# Shaping a helical minibinder against an archaeal TrmB domain

The target is a protein from Archaeoglobaceae annotated as containing a TrmB transcription regulator N-terminal domain, and the sequence used here may be just one domain of it.

Target sequence: MNCETILECFYGINDSDAQIYRLLIKRNLKIEEISQILGRGENSVYKSLQKLLIAGLVVREKKVLPGGGYYYTYRSVSPGKLAEEMRRIMKEWCEKVAFTINEFEEKFGGD

The site is mostly helical, combining residues near the target's N-terminus with a long stretch toward its C-terminus. The binder has 63 residues, arranged as two helices joined by a loop.

Starting binder: PSNLSDAQMDRAARRFKRRFARLERKALRRIRRAGSKREAYRALRDFMREGDRAIDDYVRELF

Computed backbone of the complex, before any changes:
């Protein structure tokens, strides 16, 4: 995830997007399969996947066909890795805030 | 295992987002009003503890 805060990482994730995230736990599926399983149009699924990819909740893998051409399969980031990434983002935010506190030495004085 | 319904997972995500935003605002307010570095760092330390718990609760609820 490349977000500066946890709220940025989850910005714009709605119920429909979360549905796809849950489906892709322990599954590698292509868009057509996701569309069929959920009864959603492929364009809708694609838009949800783009949001999940940007947020770092889903990863994709290119599959090359024997005769040429390709397609992508998608899978969700595991719960453990999700928690690790969320904590990393929080820690980085806290480091920035701590740096700001030190810069305002005049405001806070000598402790 | 993850047996939560779609609606349950969506509610969990919304609860987490609201909880974390509230924690963030609380910490920033306390830092702005702090009369010393010690008070400001205490607010930040409390935020890290509370945020860590919120993340654990959320991930545990999902899986």
């Amino acid at each position: 995830m490349n977000c500066e805060t946890i709220l940025e990482c989850f910005y714009g994730i709605n119920d429909s997007d979360a549905q796809i995230y849950r489906l892709l736990i322990k599954r590698n599926l292509k868009i057509e399969e996701i569309s069929q399983i959920l009864g959603r149009g492929e364009n809708s699924v694609y838009k949800s996947l783009q949001k999940l990819l940007i947020a770092g909740l889903v990863v994709r893998e290119k599959k090359v066909l024997p005769g040429g051409g390709y397609y992508y399969t998608y899978r969700s980031v595991s719960p453990g890795k999700l928690a690790e990434e969320m904590r990393r983002i929080m820690k980085e935010w806290c480091e920035k805030v701590a740096f700001t506190i030190n810069e305002f030495e005049e405001k806070f004085g000598g402790d | 295992p993850s047996n939560l319904s779609d609606a349950q997972m969506d509610r969990a995500a919304r609860r987490f987002k609201r909880r974390f935003a509230r924690l963030e605002r609380k910490a920033l307010r306390r830092i702005r009003r702090a009369g010393s570095k010690r008070e400001a760092y205490r607010a930040l330390r409390d935020f890290m503890r509370e945020g860590d718990r919120a993340i654990d609760d959320y991930v545990r609820e999902l899986f």

Every structure and binding effect described here is inferred by computation, and none has been observed experimentally. Each round makes one or more substitutions in the parent sequence, meaning the best binder so far, and is judged against it.

## Where helix 2 meets target M86

Round 1 makes Y58R, replacing a tyrosine that rests against target F10 and M86. Basically, Y58R pushes predicted binding downward, and the parent sequence stays. The variant cannot be placed reliably on the target. A charged guanidinium is probably a poor stand-in for a ring next to such nonpolar partners.

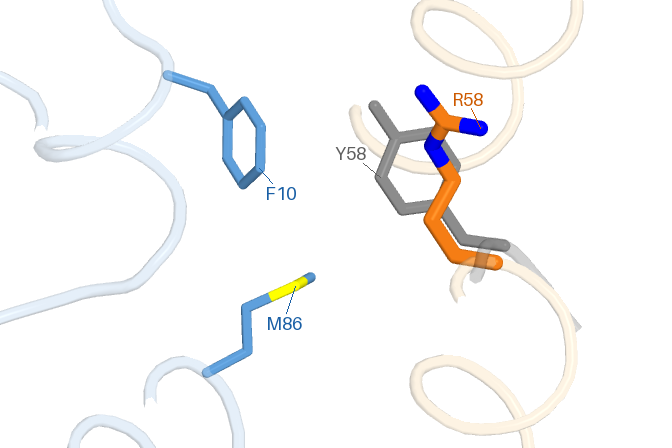
Y58R laid onto the earlier pose beside target F10 and M86, with the old side chain gray, the new one orange and target residues blue. Throughout, dashed lines are the polar contacts of just the one model drawn; the discussion ignores those that don't recur across predictions.

Round 2 makes I55K. The isoleucine sits among target I6, A83, M86, R87 and M90. All told, the I55K variant is predicted to bind far more weakly, and it is dropped. No dependable pose emerges, likely because lysine must shed water to enter a greasy patch, with the positive R87 next door.

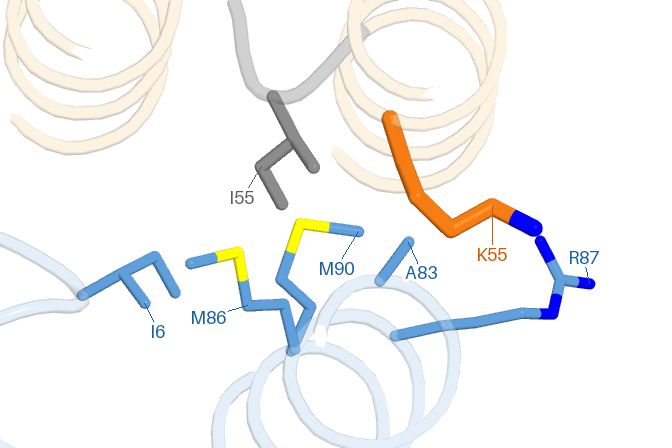
I55K with target I6, A83, M86, R87 and M90.

Let's talk about I55R, which in round 3 replaces the same isoleucine in the same patch. It hurts predicted binding badly and is also dropped. The placement is again uncertain, and the two results together suggest that this position has little tolerance for a long, positive side chain.

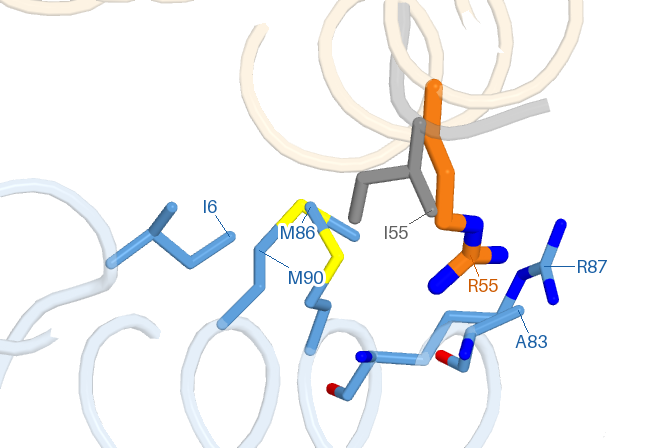
I55R laid onto the earlier pose, with target I6, A83, M86, R87 and M90.

## Along both binder helices

Round 4 makes K17F in helix 1, where the lysine leans on target F10 and hydrogen-bonds to its backbone. K17F pushes predicted binding upward, and the variant becomes the parent sequence. The binder shifts, and the new ring settles among target I13, A18, Y21, L57 and L82. Binder D6 loses its salt bridge to target R22, while binder D10 and R14 move against that arginine. Burying a ring in this hydrophobic pocket seems to more than repay the lost polar contacts.

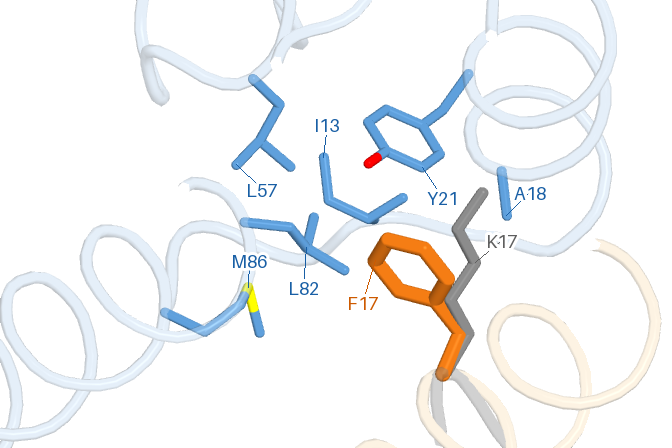
K17F, with the old binder laid onto the new pose, among target I13, A18, Y21, L57, L82 and M86.

Round 5 combines L44F, F47W and Y58I in helix 2. Binder L44 lies against target W93, C94, V97 and A98, binder F47 against target M90, W93 and C94, and binder Y58 now against target P79 and L82. All told, this variant is expected to bind far more weakly, so none of the three is kept. It has no trustworthy pose. Enlarging two neighboring side chains may overcrowd the interface, but their effects cannot be separated from losing the ring at 58.

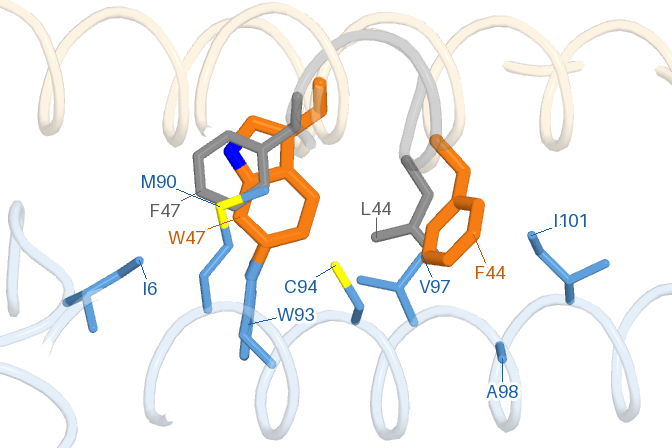
L44F and F47W with target I6, M90, W93, C94, V97, A98 and I101.

Round 6 brings us to L62Y, near the end of helix 2, where the leucine touches target P79. It helps predicted binding and joins K17F in the parent sequence. Tyrosine keeps the same partner, and far away binder K37 gains a hydrogen bond to target N102. Aromatic rings often stack well on proline, which may explain the gain.

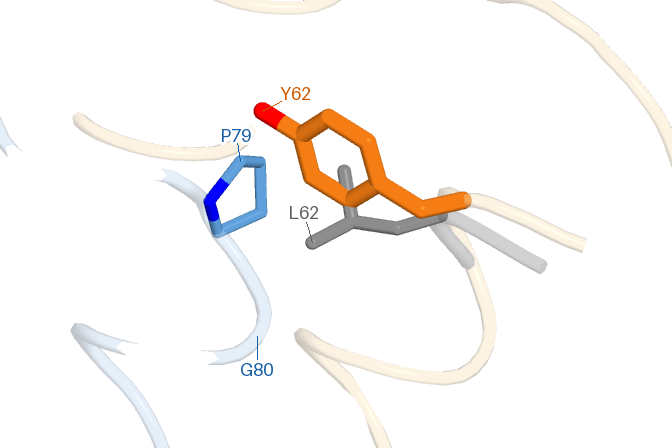
L62Y beside target P79 and G80.

Round 7 makes I31H, late in helix 1, where the isoleucine only grazes target V97. Basically, I31H lowers computed binding, and isoleucine stays. Histidine actually makes fuller contact, reaching target V97 and I101, and binder A27 meets target W93. The added contacts don't account for the loss, although partly burying a polar ring could carry a cost.

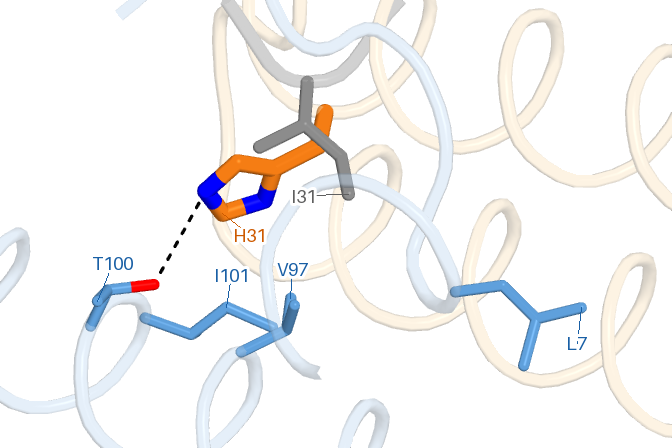
I31H with target L7, V97, T100 and I101.

Round 8 combines D6A, F17D and R32I. Binder D6 now forms a salt bridge with target K26, binder F17 sits among target I13, A18, Y21 and L57, and binder R32 has no lasting partner. The variant is predicted to bind much more weakly and is set aside. The pose moves, and neither A6 nor D17 holds on to the target, though I32 makes a backbone hydrogen bond to target K107. Swapping the pocket's ring for a carboxylate is the likeliest culprit, but this round does not isolate it.

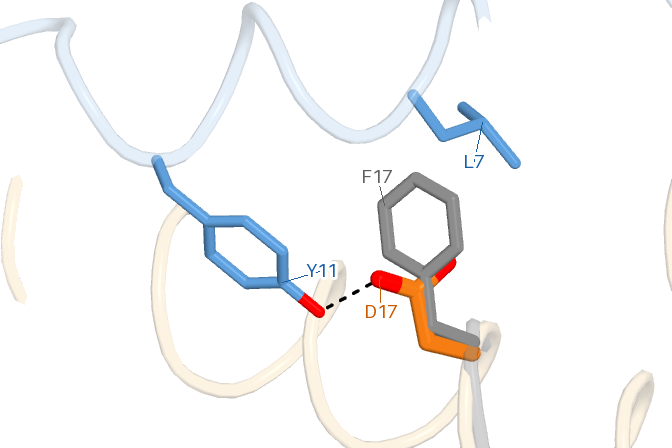
F17D, with the old binder laid onto the new pose, near target L7 and Y11.

Let's talk about Y41R in round 9. This helix 2 tyrosine covers target A98 and I101 and hydrogen-bonds to the backbone of A98. The substitution leaves predicted binding about the same, and the parent sequence stands. Arginine gives up those contacts and hydrogen-bonds to target N102, which binder K37 releases. The exchange looks roughly even, as might happen at a partly exposed edge.

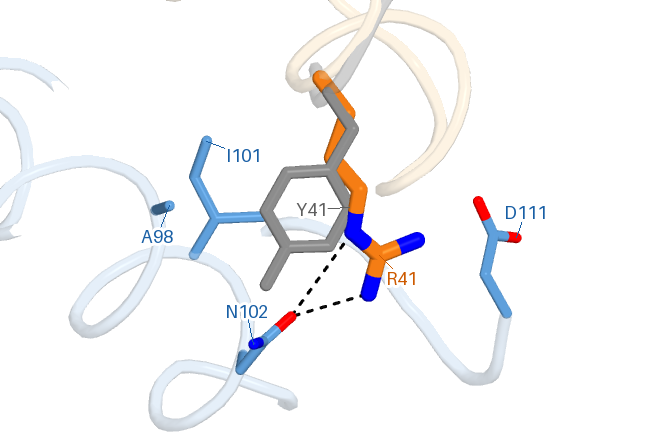
Y41R with target A98, I101, N102 and D111.

Round 10 tests F47W alone, replacing the ring that meets target M90, W93 and C94. F47W pushes predicted binding downward, so phenylalanine stays. Tryptophan keeps M90 and W93 but loses C94, and the bond from binder K37 to target N102 disappears. The larger indole probably fits this space less snugly.

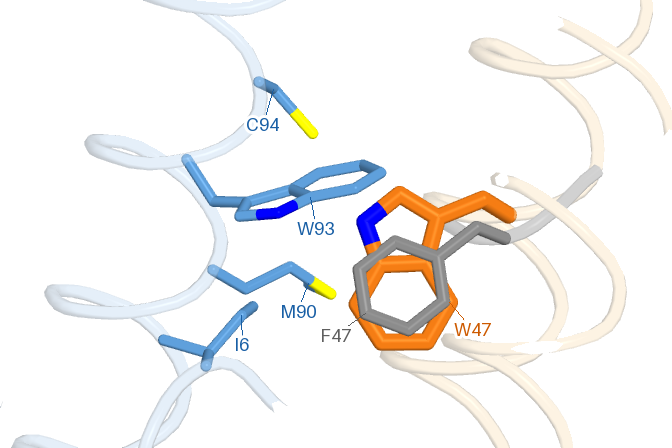
F47W with target I6, M90, W93 and C94.

## Helix 1 and the tip of helix 2

Round 11 makes D10W, replacing an aspartate that lies against target R22 and forms a salt bridge with it. All told, the D10W variant binds far more weakly in the model and is discarded. Tryptophan spreads over target A18, Y21 and R22, but the salt bridge is gone and the binder shifts, with its M9 leaving target K26 and its R14 leaving target R22. The new nonpolar contact apparently cannot make up for the lost charge pair and the displaced helix.

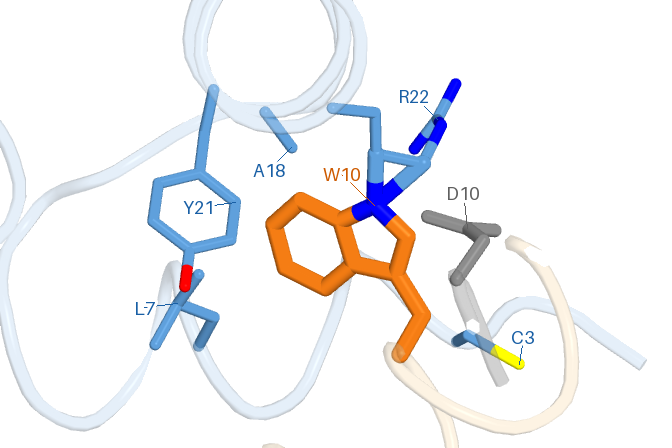
D10W with target C3, L7, A18, Y21 and R22.

Round 12 brings M9K, A13L and Y58F together. Binder M9 touches target I25 and K26, binder A13 faces target Y21 and R22, and binder Y58 rests on target P79 and L82. The combination helps predicted binding, and all three enter the parent sequence. K9 has no stable partner, while L13 and F58 keep their predecessors' contacts. Elsewhere, binder R18, F47 and F63 pick up target D15, F10 and P79, respectively. Leucine may fill its space better than alanine, and position 58 may not need a hydroxyl, but no single substitution can claim the credit.

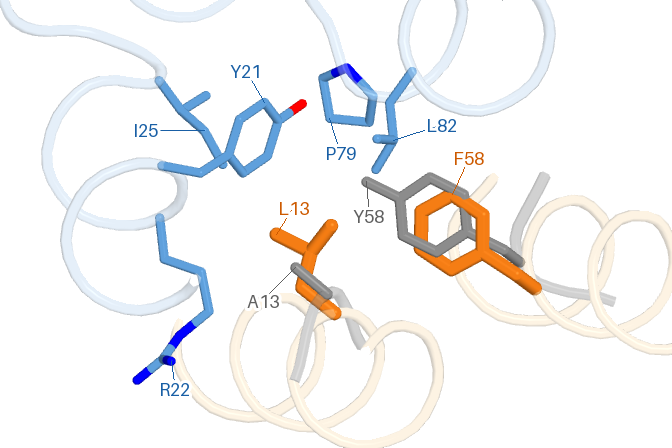
A13L and Y58F with target Y21, R22, I25, P79 and L82.

Round 13 makes F17M. The ring is now surrounded by target Y11, I13, A18, Y21, L57 and L82. Basically, F17M sends predicted binding sharply downward, and F17 is retained. Methionine merely brushes target L7. Binder F16 loses target L82 and binder R18 loses its salt bridge to target D15, while binder E24 finds target T5 and I6. Hydrophobicity alone seems insufficient here, and the pocket probably needs the breadth and rigidity of a ring.

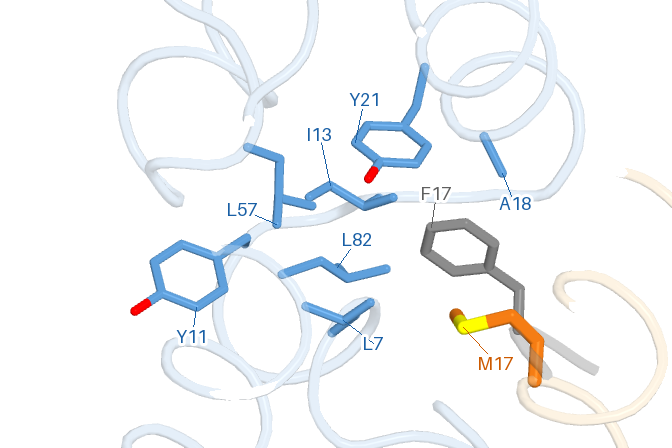
F17M with target L7, Y11, I13, A18, Y21, L57 and L82.

Round 14 makes E24M in mid-helix 1, where the glutamate lies against target F10. The E24M variant is expected to bind far more weakly and goes no further. Methionine contacts target L7 and W93 instead, while binder L13 and R14 lose target R22 and binder F16 loses target L82. One reading is that a locally reasonable hydrophobic contact draws the earlier turns of the helix out of position.

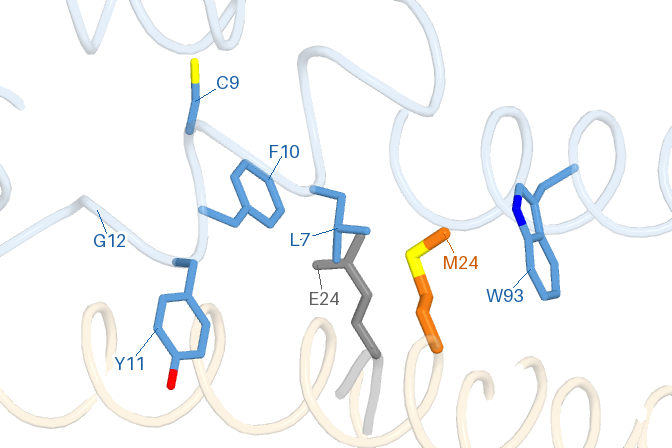
E24M with target L7, C9, F10, Y11, G12 and W93.

Let's talk about Y62V in round 15, which replaces the tyrosine resting on target P79. It hurts predicted binding severely, so tyrosine stays. Valine still reaches P79, but binder R18, I31 and F47 lose close contact with target D15, L7 and F10, respectively. Valine offers less surface and favors helices less, which could loosen this end. That fits tyrosine also outperforming leucine, though the distant losses have no obvious explanation.

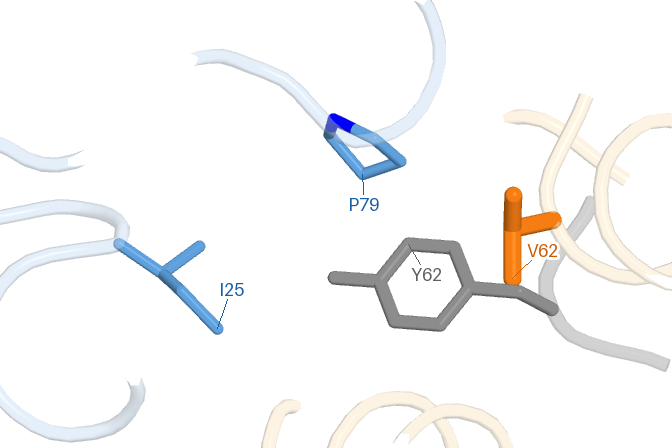
Y62V beside target I25 and P79.

Round 16 makes L13Y, where the leucine is nestled against target Y21 and R22. L13Y pushes computed binding far downward and is not kept. The pose shifts, with tyrosine meeting target F10 and I13 and hydrogen-bonding to the backbone of F10. Binder F17 loses target I13 and turns up against target L7. A position that accepts alanine and leucine may simply lack room for tyrosine.

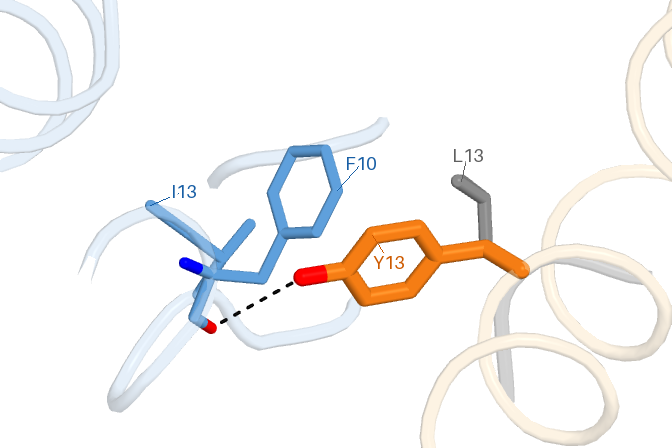
L13Y, with the old binder laid onto the new pose, beside target F10 and I13.

## The loop and its flanking helices

Round 17 combines S36Q, L44K and I55V. Binder S36, in the loop, just skims target F108. Binder L44 sits against target W93, C94, V97 and A98, and binder I55 against target A83, M86 and R87. All told, the variant is predicted to bind far more weakly, and the parent sequence is unchanged. The model finds no convincing pose. A lysine in the hydrophobic patch around position 44 is the natural suspect, although the other substitutions may contribute.

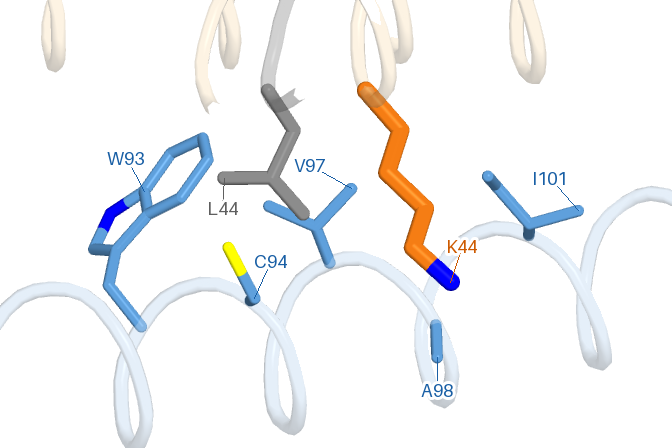
L44K with target W93, C94, V97, A98 and I101.

Round 18 takes up F17K, E24S and D52E. Binder F17 fills its hydrophobic pocket, binder E24 touches target F10, and binder D52 forms a salt bridge with target R87. Together they greatly hurt predicted binding, and none is adopted. The placement becomes unreliable. Returning to lysine undoes the substitution from round 4 and plausibly explains part of the loss, but the shares of E24S and D52E are unknown.

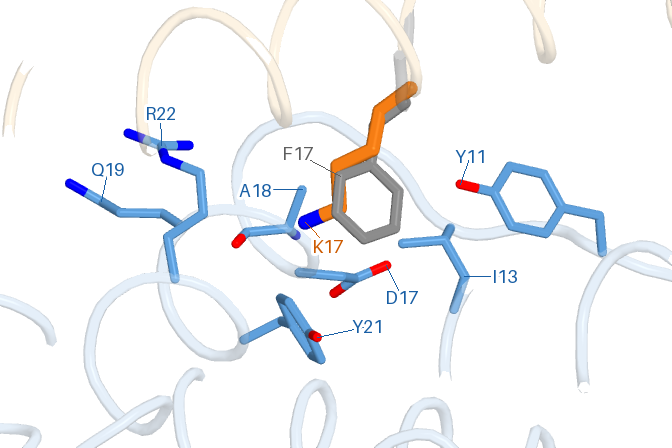
F17K laid onto the earlier pose, with target Y11, I13, D17, A18, Q19, Y21 and R22.

Round 19 combines E24D, K37E and F63H. Binder E24 touches target F10, and binder F63 covers target P79 and G80. Binder K37 lies along target I101 and F108, with a salt bridge to E105 and a backbone hydrogen bond to F108. Basically, the trio drives predicted binding steeply downward and is dropped. D24 and H63 make no lasting contact, and E37 keeps I101 but now sits near the equally negative E105. Repulsion and lost packing probably both count, in proportions this round cannot resolve.

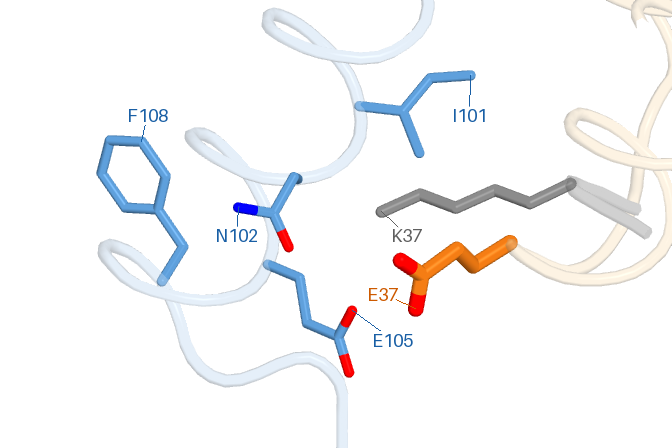
K37E with target I101, N102, E105 and F108.

## What this surface asks of a binder

The best design is the parent sequence from round 12, carrying M9K, A13L, K17F, Y58F and L62Y. Its interface is modelled with confidence, and its predicted binding is far better than that of the starting binder.

Final binder: PSNLSDAQKDRALRRFFRRFARLERKALRRIRRAGSKREAYRALRDFMREGDRAIDDFVREYF

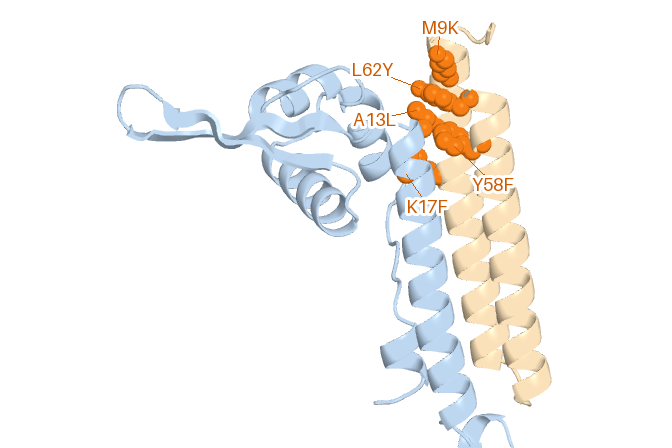
The final complex, with the target pale blue, the binder pale orange and side chains that differ from the start shown as orange spheres.

On helix 1, the predictions favor phenylalanine at binder position 17, in the pocket formed by target Y11, I13, A18, Y21, L57 and L82. Beside it, a modest aliphatic residue at 13 suits target Y21 and R22. Binder F16 and F20 extend the modelled hydrophobic face over target M86, though neither is varied here.

On helix 2, they favor nonpolar side chains of about the present size, with binder L44, F47 and I55 following the target helix from A98 back to A83. Rings at binder positions 58, 62 and 63 gather around target P79, and the evidence is most direct for tyrosine at 62. Position 41 accepts either tyrosine or arginine.

Around this core, the favored design pairs opposite charges: binder D10 with target R22, binder R18 with target D15, binder K37 with target E105, and binder D52 and D56 with target R87. The predictions argue against positive charge at 55 or 58, bulkier rings at 13 or 47, histidine at 31, and giving up the ring at 17 or 62. They also discourage trading binder D10 or E24 for a hydrophobic residue, since in both cases the new contacts come at the expense of those holding helix 1 in place.